Client: The target is an SMI1/KNR4 family protein from Vibrio, and its most distinctive feature here is a phenylalanine in a glycine-rich loop. The binder is a 70-residue minibinder.
Target sequence: MKLEELSLIERKTGIVLPKSYKQALLNYPEALVGTEAEDFHFLTDADEIISENLEVRVSGYFGEKWPEDYFIIGHNGFGDYYVISHTSTKFSVGFTDHNKMECNLFSDSLDEFVEKLLNEFEVE
Starting binder: MTKPLRIVKRRIEEAKELLEEVKDNPNQRKVLEIYIKIYEDILENFEPKTMKELKALVKKYEKKYMAAYQ

Structure prediction before any mutation:
Amino acid sequence: MKLEELSLIERKTGIVLPKSYKQALLNYPEALVGTEAEDFHFLTDADEIISENLEVRVSGYFGEKWPEDYFIIGHNGFGDYYVISHTSTKFSVGFTDHNKMECNLFSDSLDEFVEKLLNEFEVE
Amino acid sequence: MTKPLRIVKRRIEEAKELLEEVKDNPNQRKVLEIYIKIYEDILENFEPKTMKELKALVKKYEKKYMAAYQ
């Protein structure tokens, strides 16, 4: 992903993105490109990132109001989202479980998140 | 077989397997059944050629079936 696309996301969502998230997208691992990780779990399409984050703020999430603090970075294709806090200094990745309307810790950092994806989806 | 179709078929199989594991959570089972139906409808009625096309179809069916979730 390029700086122009990150700026577009910020402009269209009105959200200032954490530096760690922007760096992770600027340095997106080539091993994940074209894999299901890029398609769903850790998105690189600016229009899709914008659309996902705006939709939950307009329509909510399974009948509940979306927490403003949560920024969607990916999903599992079954109604669950991977999120970060865009207002916190912590860079942990959360996983929203639509069944309990809870956000559970998925990884302690974006680096750990990417490592998990590489272990799962890396093309060899 | 195209990448979008491989993913749809794989996700149907994975979701059905997960249904066997999550018998104690009726809301999780209900949502899994909705997504199985979504992916089965896409497989039966469309041949998406790209992942962007597949995701667009999923979003359209999500809106249709999530209105019934409530």
């Amino acid at each position: 992903m390029k700086l122009e696309e990150l700026s577009l996301i910020e402009r269209k969502t009105g959200i200032v993105l954490p530096k760690s998230y922007k760096q992770a997208l600027l340095n997106y691992p080539e091993a994940l490109v074209g894999t299901e990780a890029e398609d769903f779990h850790f998105l690189t399409d600016a229009d899709e990132i914008i659309s996902e984050n705006l939709e939950v703020r307009v329509s909510g999430y399974f009948g509940e109001k979306w927490p403003e603090d949560y920024f969607i970075i990916g999903h599992n294709g079954f109604g669950d989202y991977y999120v970060i806090s865009h207002t916190s200094t912590k860079f942990s990745v959360g996983f929203t479980d639509h069944n309990k309307m809870e956000c559970n810790l998925f990884s302690d950092s974006l680096d750990e998140f990417v490592e998990k994806l590489l272990n799962e989806f890396e093309v060899e | 077989m195209t990448k979008p179709l491989r993913i749809v078929k794989r996700r149907i199989e994975e979701a059905k397997e997960l249904l066997e594991e999550v018998k104690d959570n009726p809301n999780q089972r209900k949502v899994l059944e909705i997504y199985i139906k979504i992916y089965e409808d896409i497989l039966e009625n469309f041949e998406p050629k790209t992942m962007k096309e597949l995701k667009a179809l999923v979003k359209k069916y999500e809106k249709k079936y999530m209105a019934a979730y409530q």
That phenylalanine is the target's F78. What surrounds it?

Consultant: The binder's Y35 and Y39, both on helix 2, lie against it, as do R11 and A15 from helix 1. Nearby, the target offers another greasy patch at F40 and F62, and acidic residues at E36, D39, E48, E52 and E55. The binder's M51, on helix 3, covers D39 and F40. All of this is computed, not measured: models generated the complexes, and the outcomes are predictions scored from them. The starting design is the first reference.

Client: Trial 1 makes the mutation M51F. What happens?

Consultant: The modelled interaction gets weaker, so the reference stays. M51 rests on the target's D39 and F40, whereas F51 has no reliably placed contacts. A phenylalanine is greasy too, so perhaps its stiff, bulky ring suits this spot less than a flexible methionine.

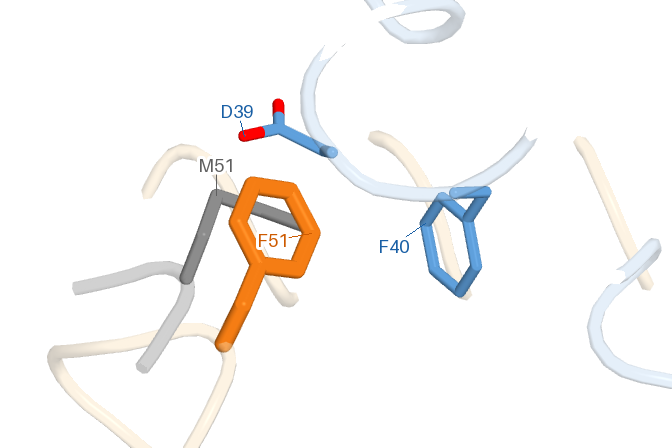
The M51F mutation beside target residues D39 and F40, with the old side chain in gray, the new one in orange and the target in blue. Each close-up shows one of several predicted models, with close polar atoms joined by dashes; the discussion ignores those that don't recur across predictions.

Client: Trial 2 pairs N25L, in a loop, with K55R on helix 3. How does it fare?

Consultant: The modelled interaction holds level, and the reference stays. N25 only grazes the target's N99, and L25 finds no lasting partner. K55 bonds to the backbone of D39, pairs with E48 and covers F40. R55 gives these up for a salt bridge with E52, a hydrogen bond to Y81 and contact with H75. The likely reading is a trade: either positive side chain can find an acidic partner here.

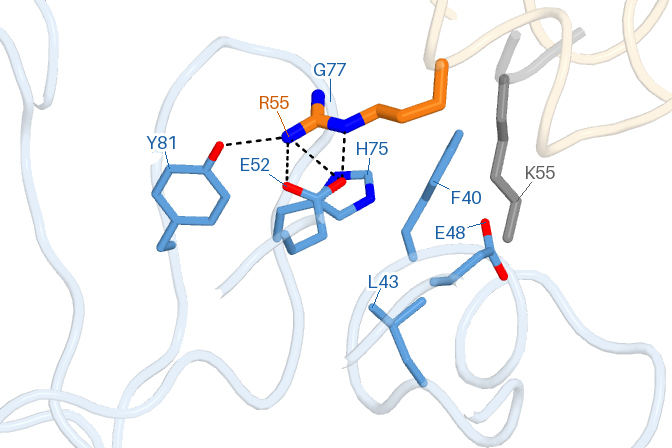
The K55R mutation, with target residues F40, L43, E48, E52, H75, G77 and Y81.

Client: Trial 3 combines Y35M on helix 2 with M51L on helix 3. And the result?

Consultant: The modelled interaction gets much weaker; the reference is kept. Y35 lies across the target's G77, F78 and G79, and M51 covers D39 and F40. Neither replacement has a trustworthy position. Losing the aromatic ring beside F78 may contribute, but the trial can't divide the blame.

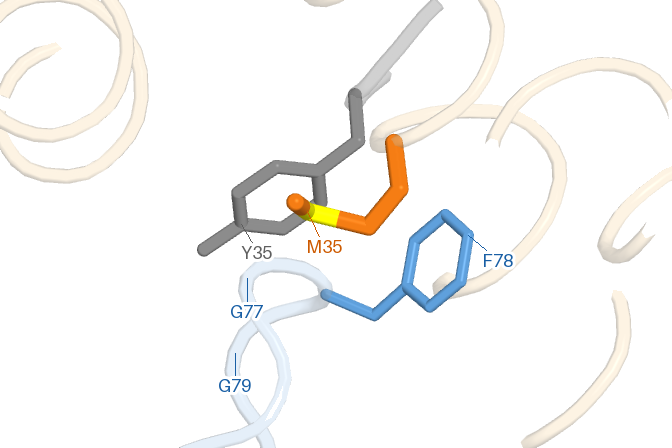
The Y35M mutation, with target residues G77, F78 and G79.

Client: Trial 4 makes M51Q and K59E, both on helix 3. What do the predictions say?

Consultant: Again the modelled interaction gets much weaker, and the reference doesn't change. K59 forms salt bridges with the target's E52 and E55, so a glutamate there would probably face repulsion. Q51 also swaps a greasy side chain for a polar one near F40. Neither new side chain is placed with confidence, and their effects can't be separated.

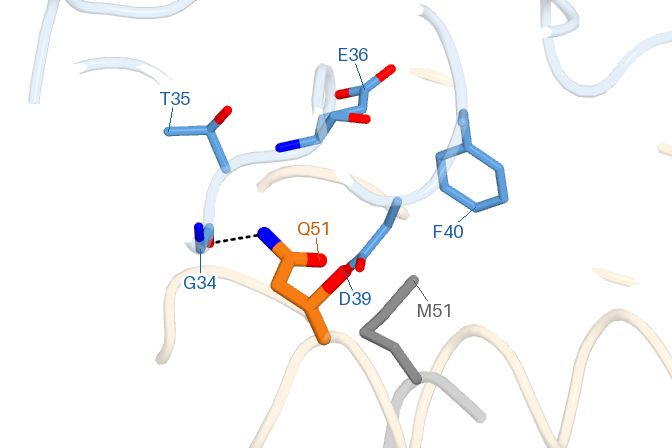
The M51Q mutation, with target residues G34, T35, E36, D39 and F40.

Client: Trial 5 joins Y39V on helix 2 to M51K on helix 3. Does the positive charge near D39 matter?

Consultant: If it helps, it doesn't rescue the pair: the modelled interaction gets much weaker, and the reference remains. Y39 hydrogen-bonds to the backbone of the target's G77 and rests on F78. Valine has no hydroxyl to make that bond, a plausible part of the loss. The new contacts are too uncertain to say what K51 does.

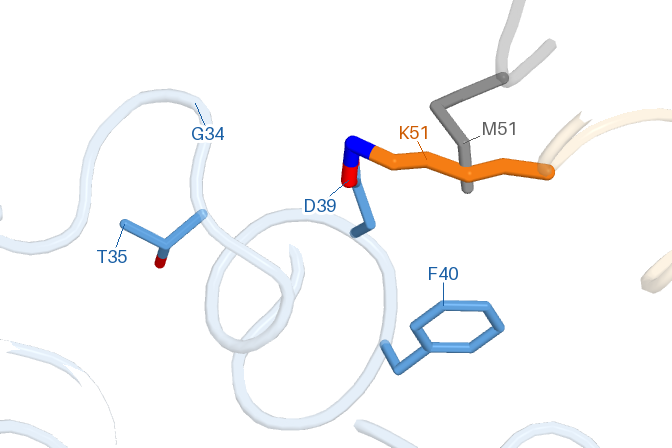
The M51K mutation, with target residues G34, T35, D39 and F40.

Client: Trial 6 tests Y39H alone. What follows?

Consultant: The modelled interaction gets much weaker, this time from a single mutation, so the reference stands. Histidine keeps an aromatic ring but is smaller and lacks tyrosine's hydroxyl. That may cost the bond to G77 and some cover over F78, though the model gives no dependable pose for H39.

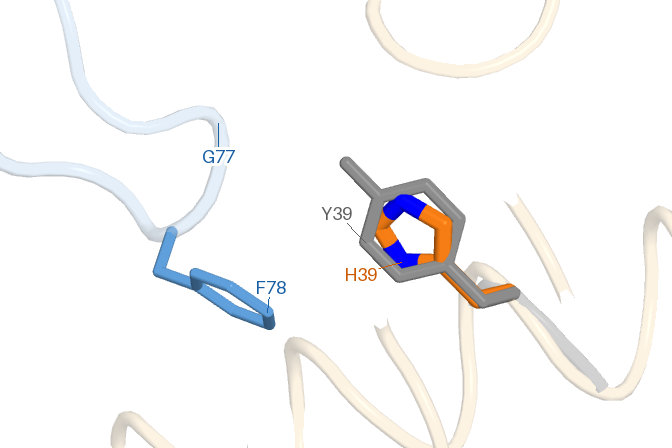
The Y39H mutation laid onto the earlier design's pose, with target residues G77 and F78.

Client: Trial 7 changes two helix 1 residues, I7L and A15K. Any effect?

Consultant: Almost none: the modelled interaction is about as strong as before, and the reference is unchanged. L7 settles more fully on the target's E36 and F40 than I7 does, and K15 still touches F78 as A15 does. Meanwhile, the binder's N27 loses its contact with N99. The gain and loss may roughly cancel.

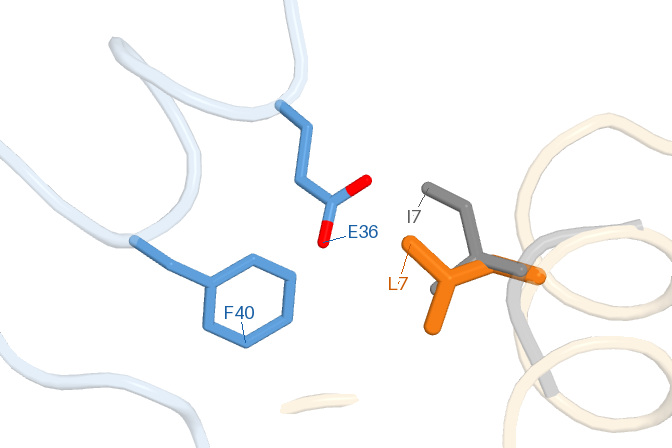
The I7L mutation, with target residues E36 and F40.

Client: Trial 8 puts Y39A on helix 2 together with M51F on helix 3. How does that compare?

Consultant: The modelled interaction gets weaker, and the reference holds. Alanine can supply neither the ring against the target's F78 nor the hydrogen bond to G77, which probably hurts. M51F is already weaker by itself in trial 1, so the loss can't be pinned on Y39A alone, and neither new side chain is confidently placed.

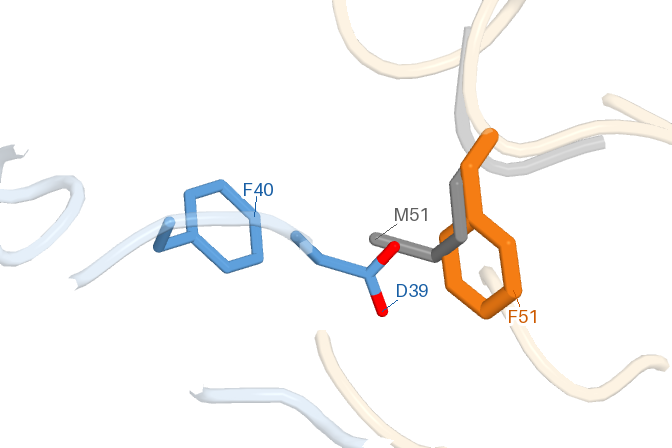
The M51F mutation laid onto the earlier design's pose, with target residues D39 and F40.

Client: Trial 9 makes one mutation on helix 1, R11H. What changes?

Consultant: The modelled interaction gets stronger, and this design becomes the reference. R11 has a salt bridge with the target's E36 and a hydrogen bond to the backbone of N76. H11 keeps only a hydrogen bond to E36, yet still covers F40 and F78, where its flat aromatic ring may fit well. Elsewhere, N25 gains a hydrogen bond to the backbone of D97, while K55 loses its contact with F40.

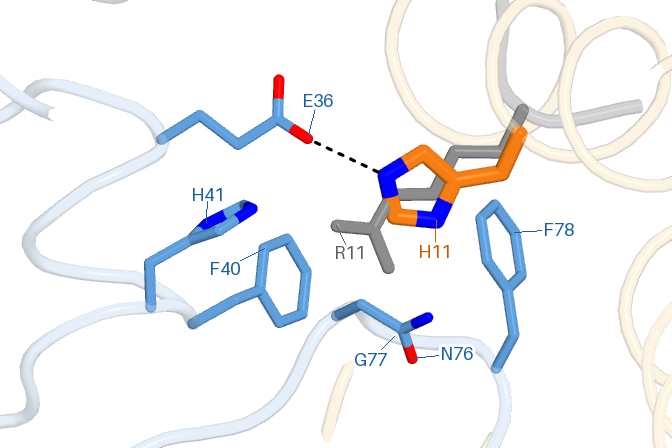
The R11H mutation, with target residues E36, F40, H41, N76, G77 and F78.

Client: Trial 10 builds on that with A15G on helix 1 and E62I on helix 3. Where does it land?

Consultant: The modelled interaction gets stronger, and both mutations are carried forward. G15 has less contact with the target's F78 than A15 had. I62 now brushes F62, where E62 had no lasting contact; a greasy side chain plausibly suits that neighbour better than a charged one. The binder's Q28 also reaches D80, and K55 regains F40. How much each mutation contributes is unknown.

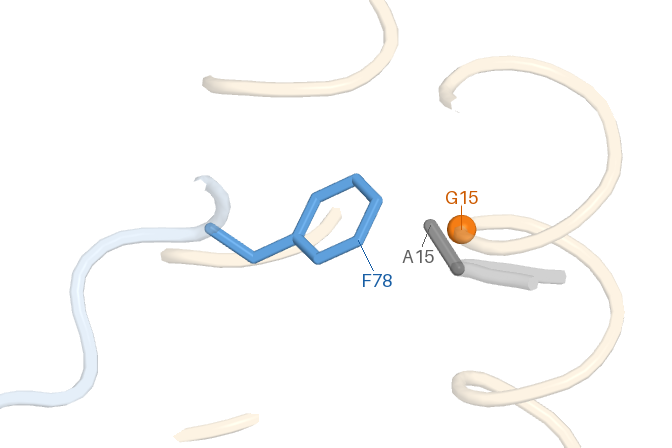
The A15G mutation, with target residue F78.

Client: Trial 11 tries Y35L on helix 2 and M51E on helix 3. The outcome?

Consultant: The modelled interaction gets much weaker, leaving the reference as it is. L35 lacks the aromatic ring that Y35 lays over the target's G77, F78 and G79. E51 brings negative charge towards D39, which is also negative. Either could hurt, but neither is placed reliably.

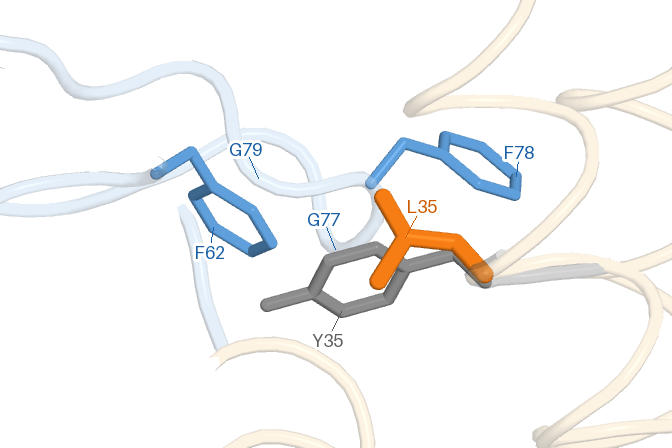
The Y35L mutation laid onto the earlier design's pose, with target residues F62, G77, F78 and G79.

Client: Trial 12 changes E47I, in a loop, and K63R on helix 3. What is the verdict?

Consultant: The modelled interaction gets stronger, and the pair joins the reference. K63 only skims the target's E55, while R63 forms a salt bridge with it, a likely source of some of the gain. Residue 47 has no lasting contact with the target before or after, so the contacts don't show what E47I adds.

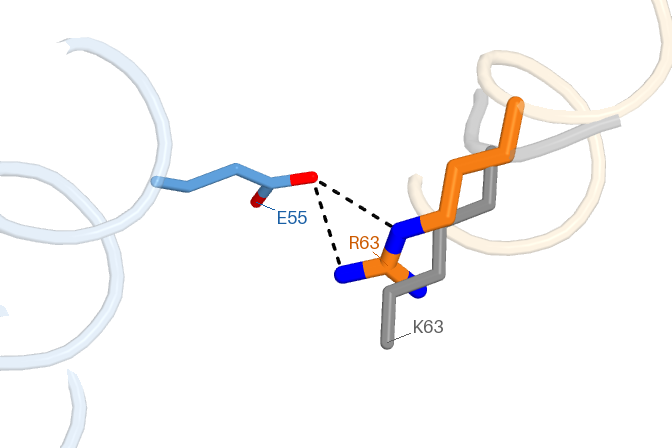
The K63R mutation, with target residue E55.

Client: Trial 13 pairs I38L on helix 2 with M51E on helix 3. How does it do?

Consultant: The modelled interaction gets weaker, and the reference stays put. E51 still touches the target's D39 but loses F40, and it sets two negative charges close together, a probable penalty. Residue 38 has no lasting contact in either form. The binder's H11 also trades its bond to E36 for one to the backbone of N76.

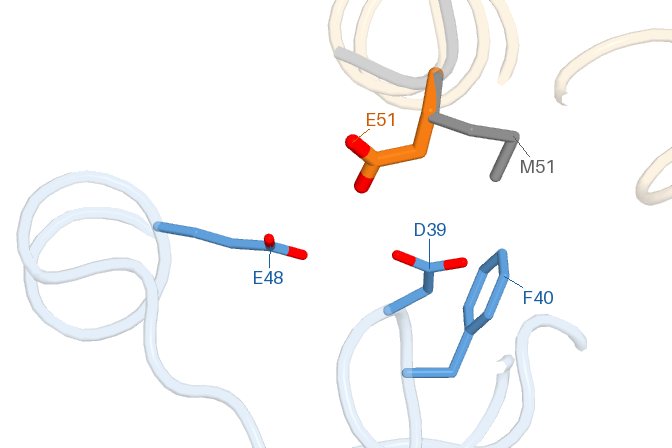
The M51E mutation, with target residues D39, F40 and E48.

Client: Trial 14 makes E14Y on helix 1 and Y35L on helix 2. Can a tyrosine at 14 stand in for the one at 35?

Consultant: Not on this evidence: the modelled interaction gets much weaker, and the reference is retained. E14 touches the target's F78 but sits near the like-charged E36; Y35 covers G77, F78 and G79. The new side chains have no dependable positions, so the contacts leave the cause open.

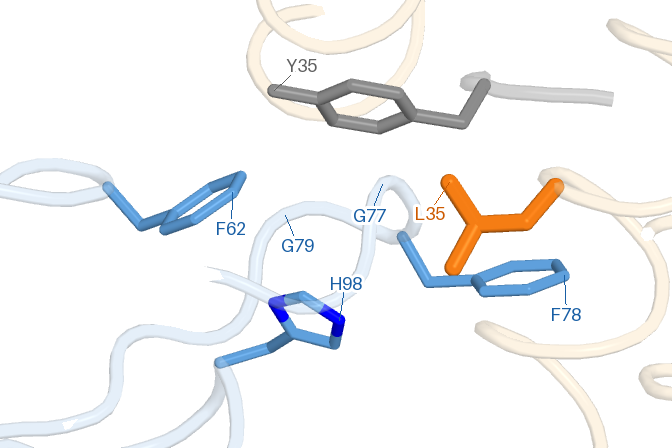
The Y35L mutation, with target residues F62, G77, F78, G79 and H98.

Client: Trial 15 keeps Y35 and makes only E14Y. What then?

Consultant: The modelled interaction barely changes, and the reference stays. Y14 still rests on the target's F78 and removes the negative charge near E36. That relief seems to be worth little by itself.

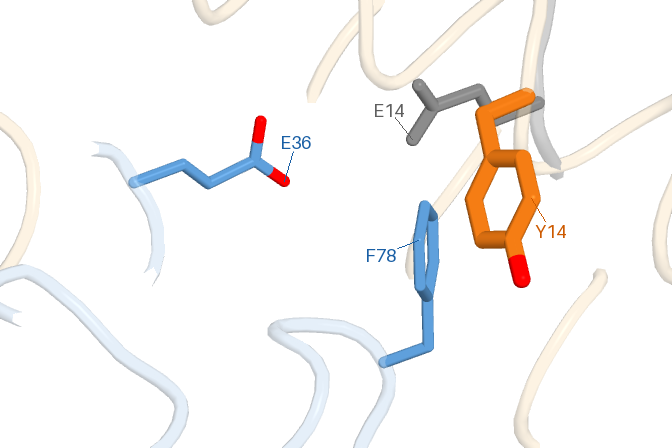
The E14Y mutation, with target residues E36 and F78.

Client: Trial 16 repeats E14Y and adds I34E on helix 2. Does the addition matter?

Consultant: It appears to: the modelled interaction gets stronger, and both mutations enter the reference. Y14 again rests on the target's F78. Since E14Y alone changes little, the gain seems to depend on I34E, yet residue 34 has no lasting contact with the target in either form. The binder's Y65 gains contact with F62 and H11 loses its bond to E36, but that doesn't fully explain the result.

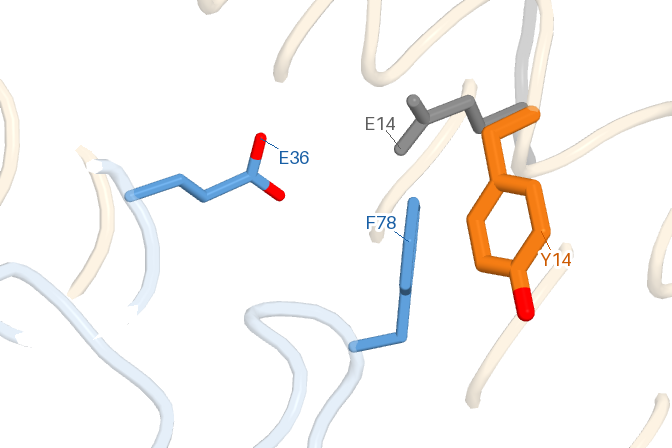
The E14Y mutation in trial 16, with target residues E36 and F78.

Client: Trial 17 makes Y35L alone. What does it show?

Consultant: The modelled interaction gets weaker, so the reference is unchanged. L35 keeps F78 but loses the target's G77 and G79, consistent with a smaller, non-aromatic side chain covering less. The whole pose also shifts: N25 and N27 lose their hydrogen bonds to the backbones of D97 and H98, while K55 gains a salt bridge with D39.

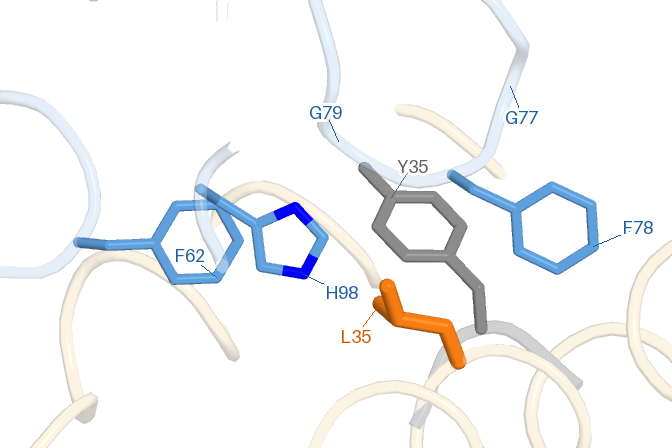
The Y35L mutation in trial 17, with target residues F62, G77, F78, G79 and H98.

Client: Which design is the overall best?

Consultant: The one from trial 16, carrying R11H, E14Y, A15G, I34E, E47I, E62I and K63R. Its modelled interaction is much stronger than the starting design's.
Final binder: MTKPLRIVKRHIEYGKELLEEVKDNPNQRKVLEEYIKIYEDILENFIPKTMKELKALVKKYIRKYMAAYQ

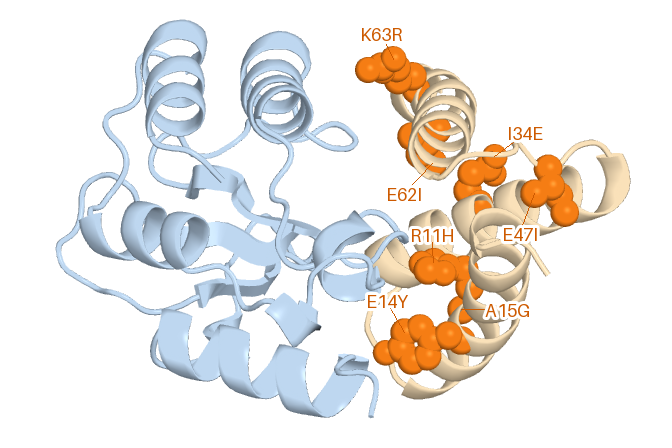
The whole final complex, with the target in pale blue, the binder in pale orange and the side chains that differ from the start as orange spheres.

Client: So what does this target want from a binder?

Consultant: Above all, the predictions favor tyrosines at 35 and 39 around the target's F78 loop. Y35L and Y39H each weaken the modelled interaction alone, and no other replacement at either position appears in a stronger design. Position 39 seems to need both a large ring and a hydroxyl that can reach the backbone of G77.

At 51, methionine over D39 and F40 is favored. Phenylalanine is weaker alone; leucine, glutamine, lysine and glutamate appear only in weaker pairs, so their own effects are less certain. Avoid adding negative charge beside D39.

Along helix 3, positive side chains suit the acidic stretch: K55 with E48, K59 with E52 and E55, and R63 with E55. Arginine also looks tolerable at 55, while K59E is suspect but untested alone. Near F62, a greasy residue such as I62 is a reasonable choice.

On helix 1, histidine at 11 is the clearest single gain, so a full charge facing E36 isn't essential there. Position 14 accepts tyrosine with little change. The benefits linked to A15G, E47I and I34E come from pairs, and the contacts don't explain them, so they are leads to test, not rules.